Helical minibinder recognition of a hexapeptide repeat transferase

The starting design is a three-helix minibinder of 65 residues, modelled against a transferase hexapeptide repeat protein from Eubacteriales.

Target sequence: MDNKEIKKLGLYDDSVFIADGVQISDPEDIKLGENVNIWYNSVLRSSGKEIVIGARTNIQDGSVVHVSNTGGTCIGHDVTVGHMALIHGCTIGNSTLIGMGAIIMNDAHIGSECIIGAGSLVTQGMVIPDGMLAVGRPAKVIRELTGEERASLPGEAASYVEAASAEQSNAREREIR

Starting design: SDDDDEELEEILKDLKELVEYYYKQGDKLKISPKMREALEKAKEYFEEYDKGKISPEEALLLLAH

Predicted complex (target, then binder):
């Protein structure tokens, strides 16, 4: 389903932004919180399991969110999912930043207020505690985040909520003409 | 440690190729204003890394934003 078909279903709050080129399968199995924003050419595919995305979370351009054969995907609130990320059958805690091009595999559990470095591979079943920086292929926990790093995470999500609001206003102006 | 650095350097090489691909597409592929900003920042971080001013680990952290 494209964004126009999804809007007709009335499943999501009016604050939810779904860009052009986004494809959503089985939207009744996909729960999106308020101000969730899904950017150009992203794919959300439930395939009979549930996808839950918490409020104000962004799914950036070209990212894929899929379930596993045995479990759904749960993404908390105020999460930033970087461009071209692959989120596959896992759990991600609140206010975490998933770097661009990162891959998160089945049954991985990433805590809250983490940073996953760009291009990193979080392997099947890996557990990353709250407040950690992890990088690499396979990802390794390098250290705890600093106070400054943790403080920046809500702002990452908030900046995308603002960007989505601006993008919706521009799209509505073009449709009226 | 040296093996870890080589793996991080391969990730950076792959990310450079991805960023270059999106630059070559120009306006053929619709992307967000935020993604355009991220691609411009990525070029700066690759240059800093190539000049030895930041580590591979630091580059991957900066590219996460």
């Amino acid at each position: 389903m494209d964004n126009k078909e999804i809007k007709k279903l009335g499943l999501y709050d009016d604050s939810v932004f779904i860009a052009d080129g986004v494809q959503i399968s089985d939207p009744e199995d996909i729960k999106l919180g308020e101000n969730v924003n899904i950017w150009y050419n992203s794919v959300l595919r439930s395939s009979g399991k549930e996808i839950v995305i918490g409020a104000r979370t962004n799914i950036q351009d070209g990212s894929v969110v899929h379930v596993s054969n045995t479990g759904g995907t749960c993404i908390g609130h105020d999460v930033t999912v970087g461009h071209m990320a692959l989120i596959h059958g896992c759990t991600i805690g609140n206010s975490t930043l998933i770097g661009m091009g990162a891959i998160i595999m089945n049954d991985a559990h990433i805590g809250s207020e983490c940073i996953i470095g760009a291009g990193s591979l979080v392997t099947q079943g890996m557990v990353i505690p709250d407040g950690m920086l992890a990088v690499g292929r396979p990802a390794k926990v390098i250290r705890e985040l600093t106070g400054e790093e943790r403080a920046s995470l809500p702002g990452e999500a908030a900046s995308y909520v603002e960007a989505a609001s601006a993008e919706q206003s521009n799209a509505r102006e073009r449709e009226i003409r | 440690s040296d093996d870890d650095d080589e793996e991080l350097e391969e990730i950076l090489k792959d990310l450079k190729e991805l960023v270059e691909y999106y630059y070559k597409q120009g306006d053929k592929l619709k992307i967000s204003p935020k993604m355009r900003e991220a691609l411009e920042k990525a070029k700066e971080y690759f240059e800093e890394y190539d000049k030895g001013k930041i580590s591979p680990e630091e580059a991957l952290l900066l590219l996460a934003h």

Helix 1 of the binder runs from target Lys140 past Arg137 to Met84. The following loop lies against target Trp39, Tyr40 and Asp61, and helix 2 reaches target His83 and the helix bearing Tyr160. Helix 3 rests on the target around Ile115, Gly117 and Ala118.

All structures and binding effects described here are predictions, not measurements. Edits always refer to binder residues, and each trial is compared with the baseline, the best design so far. Edits carry forward only when they improve on it.

In trial 1, predicted binding with Asp14→Tyr + Ser32→His + Met35→Phe + Leu63→Trp worsens greatly. In the baseline, binder Asp14 forms a salt bridge with target Arg137, and binder Ser32 hydrogen-bonds to target Asp61. Bulky rings may disrupt both pairings, but the variant cannot be placed reliably, so its contacts are unknown.

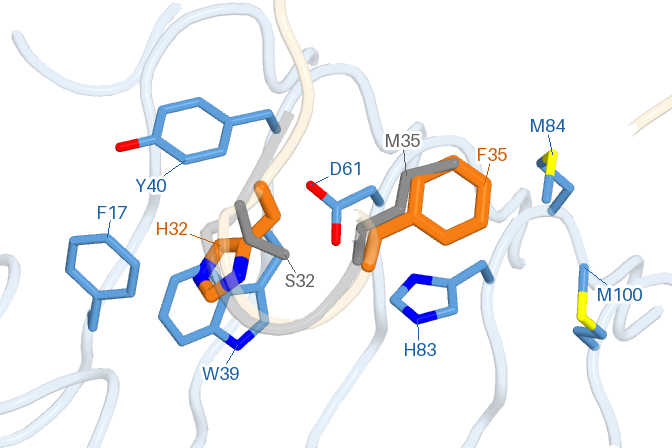
Met35→Phe and Ser32→His are laid onto the earlier pose near target Trp39, Tyr40, Asp61 and His83, with old side chains gray, new ones orange and target residues blue. In every panel, a dashed line is a polar contact in that particular model; a bond that most other predictions lack is treated as absent in the text.

In trial 2, the Lys34→Leu variant is predicted to perform worse than the baseline. From helix 2, lysine lies along target Ser159, Tyr160 and Ala163, whereas leucine misses Ser159. A lysine offers a long hydrocarbon stem as well as a charge, and its reach may matter here.

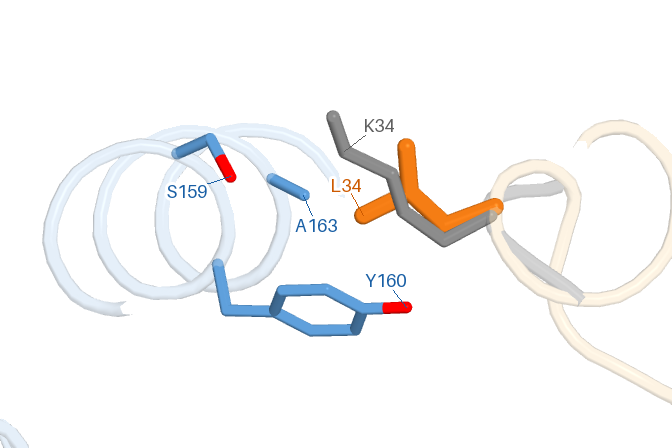
Lys34→Leu is shown beside target Ser159, Tyr160 and Ala163.

Should Leu8→Phe + Tyr22→Phe + Leu29→His + Leu60→Lys be made, as in trial 3, recognition is expected to deteriorate sharply. Binder Leu8 originally touches target Val135, and binder Leu60 shares a backbone hydrogen bond with target Ala118. A ring or a charge could fit this nonpolar patch poorly, but no dependable pose emerges to test the idea.

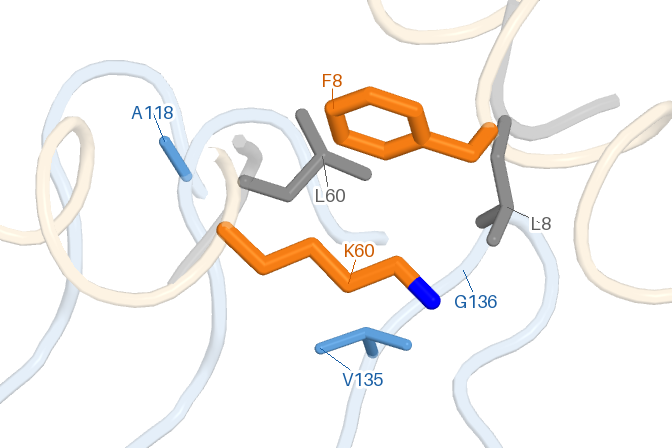
Leu60→Lys and Leu8→Phe appear with target Ala118, Val135 and Gly136.

When Lys30→Gly is introduced in trial 4, the modelled complex is weaker. This binder loop position loses most of its contact with target Tyr40, along with a backbone hydrogen bond to target Asn41. Removing the charge near target Arg174 does not compensate, perhaps because glycine leaves the ring uncovered and loosens the loop.

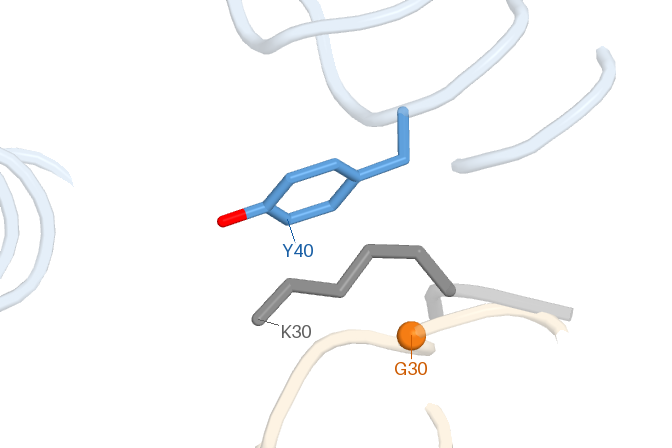
Lys30→Gly is shown next to target Tyr40.

In trial 5, computed binding with Met35→Phe + Leu61→Ala + Leu63→Met + His65→Phe worsens. Binder position 35 loses target Met84, and the shortened position 61 loses target Ile115. Binder Phe65 picks up Ile115 but cannot keep histidine's hydrogen bond to target Glu156. Any of these losses could contribute.

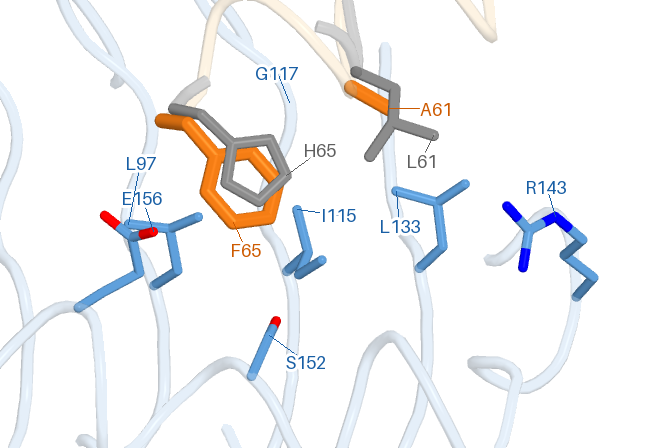
His65→Phe and Leu61→Ala appear among target Leu97, Ile115, Leu133 and Glu156.

In trial 6, the Asp14→Arg + Leu60→Phe + Leu63→Glu + Ala64→Leu variant is predicted to perform far worse than the baseline. The acidic partner of target Arg137 becomes positive, and the small alanine against target Gly117 becomes bulky. Repulsion and crowding are both plausible, although the variant's placement is too uncertain to show either.

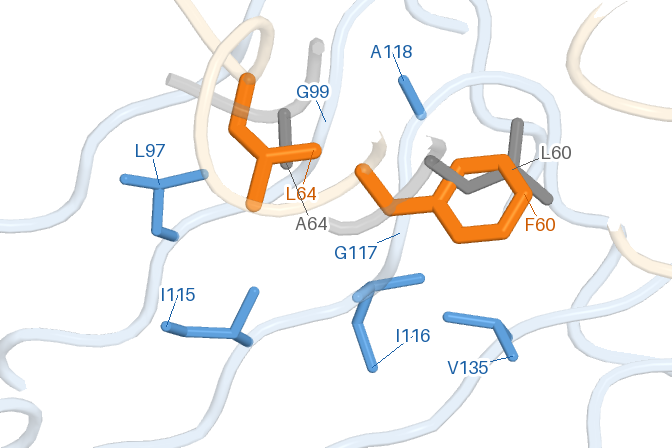
Ala64→Leu and Leu60→Phe are shown with target Leu97, Gly117, Ala118 and Val135.

Should Leu61→Tyr be made, as in trial 7, recognition is expected to improve. On helix 3, tyrosine preserves leucine's contacts with target Ile115 and Leu133, and also reaches target Glu149 to form a hydrogen bond. A ring tipped with a hydroxyl seems well suited to a nonpolar patch with an acidic rim. This variant becomes the baseline.

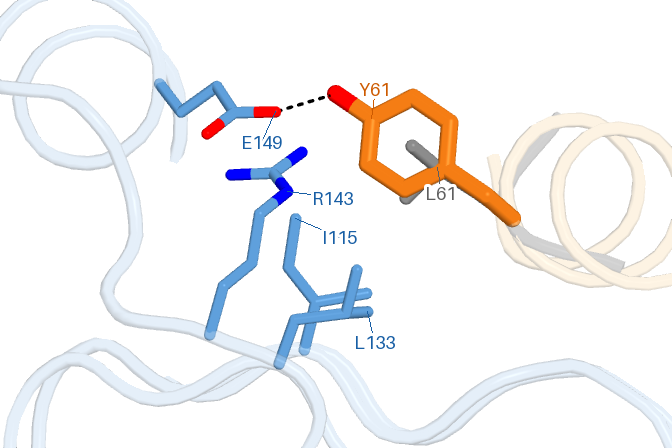
Leu61→Tyr appears beside target Ile115, Leu133 and Glu149.

When Lys34→Ala is introduced in trial 8, the modelled complex is much weaker. Alanine retains target Tyr160 but reaches neither Ser159 nor Ala163. Together with the leucine result, this suggests that the position needs length to span the target helix, though charge may also count.

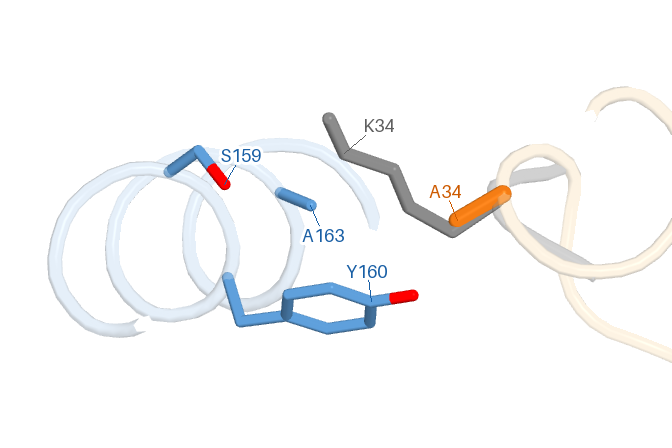
Lys34→Ala is shown against target Ser159, Tyr160 and Ala163.

In trial 9, predicted binding with Glu7→Asn + Asp14→Glu + Leu18→Arg + Ala38→Ser improves. Binder Ser38 hydrogen-bonds to target His83, which alanine only grazed, and binder Glu14 keeps the salt bridge to target Arg137. Binder Arg18 still rests on target Met84, though it brings a like charge near Arg137. Binder position 7 stays peripheral, and binder Met35 loses Met84. The new hydrogen bond is an attractive explanation, but no edit is tested alone. All four enter the baseline.

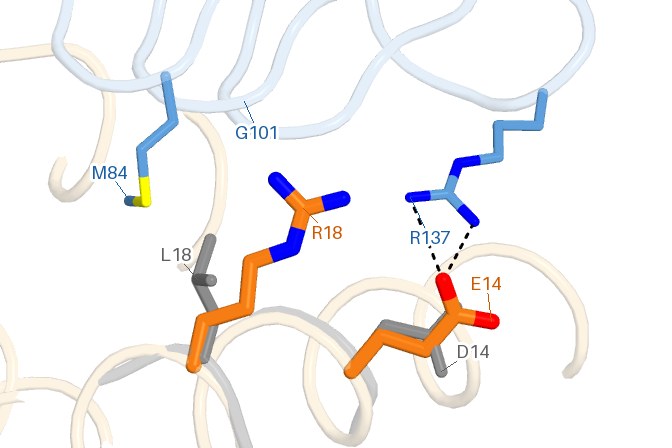
Leu18→Arg and Asp14→Glu appear with target Met84, Gly101 and Arg137.

In trial 10, the Ile11→Val + Leu15→Glu + Leu60→Ile + Ala64→Leu variant is predicted to fare far worse than the baseline. Binder Glu15 trades contact with target Ala118 for a salt bridge to Arg137, and binder position 60 loses its backbone hydrogen bond to Ala118. Binder Leu64 adds contacts with target Leu97 and Ile115 and a backbone bond to Met100. These gains may reflect a displaced helix 3 more than a better fit.

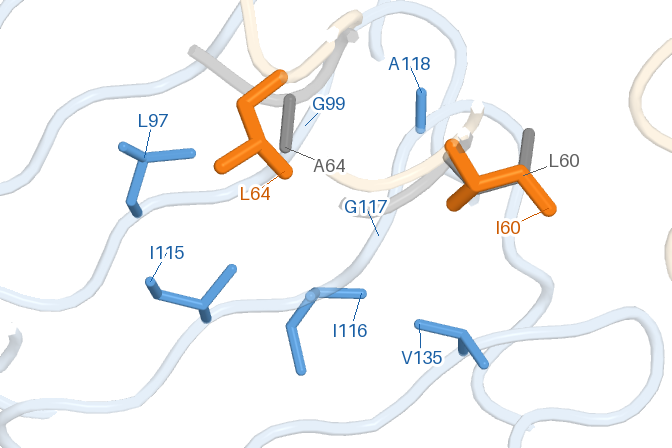
Ala64→Leu and Leu60→Ile are shown among target Leu97, Ile115, Gly117, Ala118 and Val135.

Should Lys30→His be made, as in trial 11, recognition is expected to deteriorate. Both side chains lie against target Tyr40, so the contacts do not explain the difference.

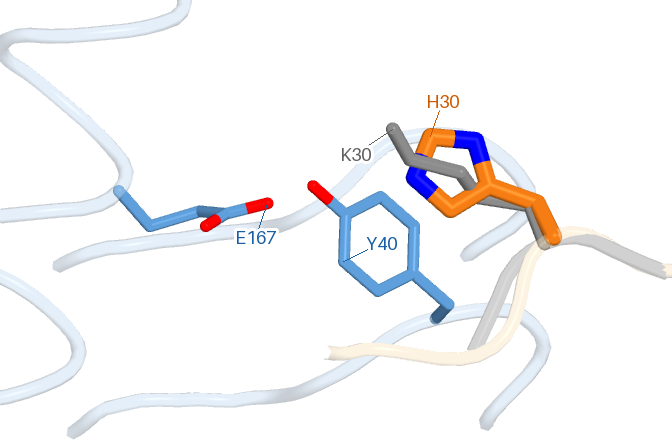
Lys30→His appears with target Tyr40 and Glu167.

When Met35→Tyr is introduced in trial 12, the computed complex is weaker. Tyrosine keeps the contacts with target Asp61 and His83, but nearby binder Ser38 no longer nestles against His83. A rigid ring may accommodate its neighbours less readily than flexible methionine does.

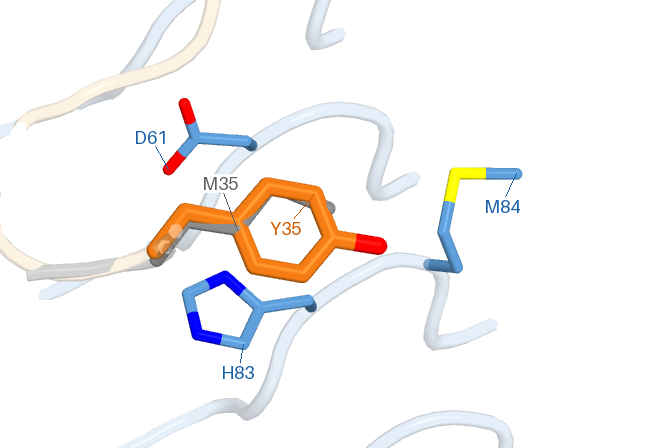
Met35→Tyr is shown beside target Asp61, His83 and Met84.

In trial 13, predicted binding with Ala64→Asp worsens greatly. Where alanine meets only target Gly117, aspartate also touches Leu97 and Gly99 and hydrogen-bonds to the Ala118 backbone. Binder His65 meanwhile loses target Leu97. Fitting a larger, charged group into this tight, largely nonpolar site probably costs more than the bond returns.

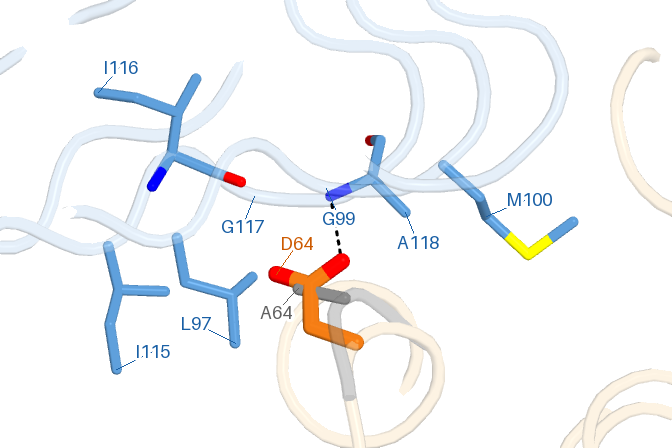
Ala64→Asp appears among target Leu97, Gly99, Gly117 and Ala118.

In trial 14, the Ala64→Phe variant is predicted to perform far worse than the baseline. The side chain leaves target Gly117 and meets His83 and Met100 instead. Since an uncharged replacement also fares badly, size is the likely common problem, consistent with both trials that include leucine here.

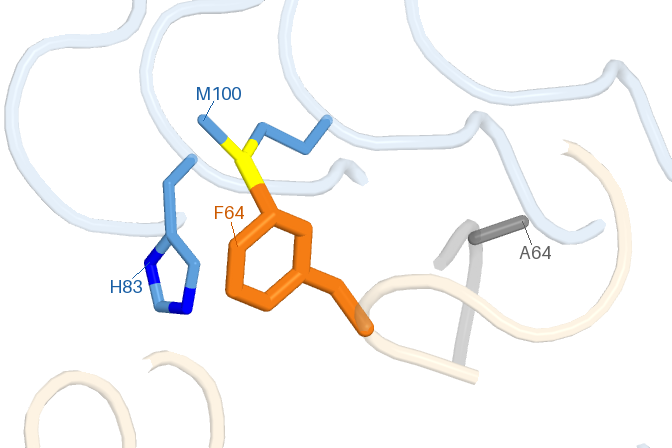
Ala64→Phe is shown near target His83 and Met100, with the old binder laid onto the new pose.

Should Asp4→Glu + Leu8→Gly + Glu14→Met + Tyr22→Phe be made, as in trial 15, recognition is expected to deteriorate. Helix 1 gives up its salt bridges to target Lys140 and Arg137 and its contact with Val135. Binder Met14 still touches Arg137, and binder Phe22 keeps target Met84. Glycine may also destabilize the helix, but these effects cannot be separated.

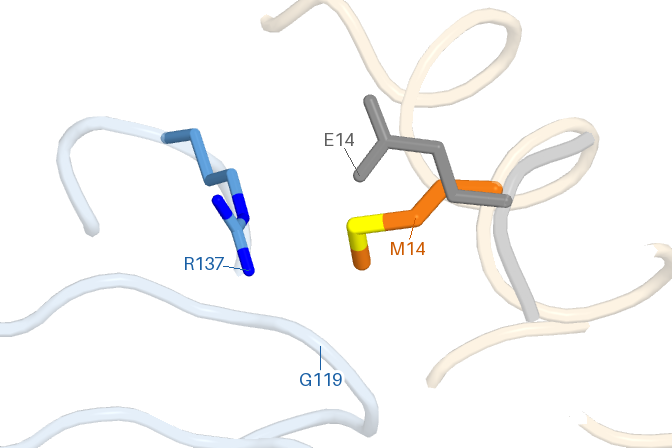
Glu14→Met appears beside target Gly119 and Arg137.

When Ile11→Leu + Val19→Ala + Glu57→Lys + Leu60→Tyr is introduced in trial 16, the modelled complex is much weaker. Binder position 11 exchanges target Gly136 and Arg137 for Ala118, and binder position 19 loses a glancing contact with target Met100. Binder positions 57 and 60 keep their partners. Altered helix 1 packing may contribute, but the contacts do not clearly account for so large a decline.

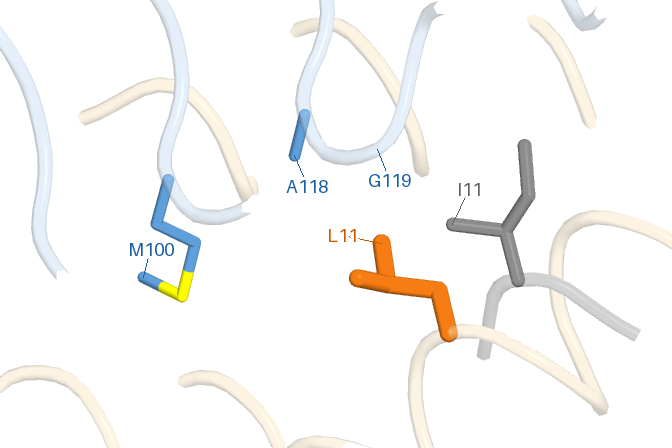
Ile11→Leu is shown near target Met100, Ala118 and Gly119, with the old binder laid onto the new pose.

The best design overall is that of trial 9, carrying Glu7→Asn + Asp14→Glu + Leu18→Arg + Ala38→Ser + Leu61→Tyr. It is predicted to bind far better than the start, and its interface is modelled with confidence.

Final design: SDDDDENLEEILKELKERVEYYYKQGDKLKISPKMRESLEKAKEYFEEYDKGKISPEEALYLLAH

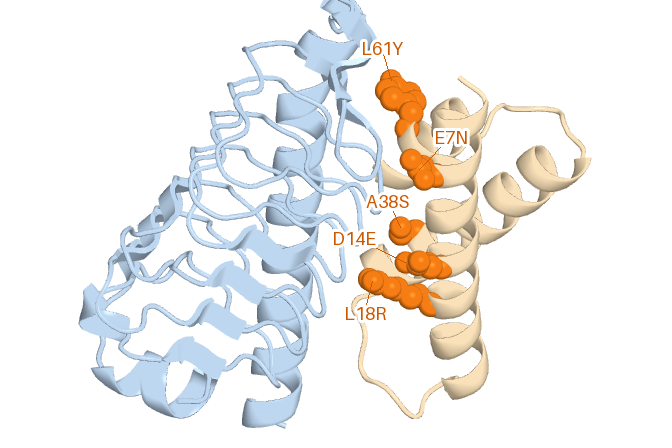
The whole final complex shows the target in pale blue and the binder in pale orange, with side chains that differ from the start as orange spheres.

The predictions most clearly favor a small alanine at binder position 64 against target Gly117, a long lysine at 34 across the target's Tyr160 helix, and a tyrosine at 61 that covers target Ile115 and Leu133 while bonding to Glu149. Single edits also support keeping binder Lys30 on target Tyr40 and flexible binder Met35 by target Asp61 and His83.

Less directly, grouped edits favor acids at binder positions 4 and 14 facing target Lys140 and Arg137, serines at binder positions 32 and 38 bonding to target Asp61 and His83, and the original aliphatic residues at binder positions 8, 11, 15 and 60. The predictions argue against bulk or charge at binder position 64, shorter side chains at 30 or 34, and rings at 35, even where a replacement keeps or adds contacts.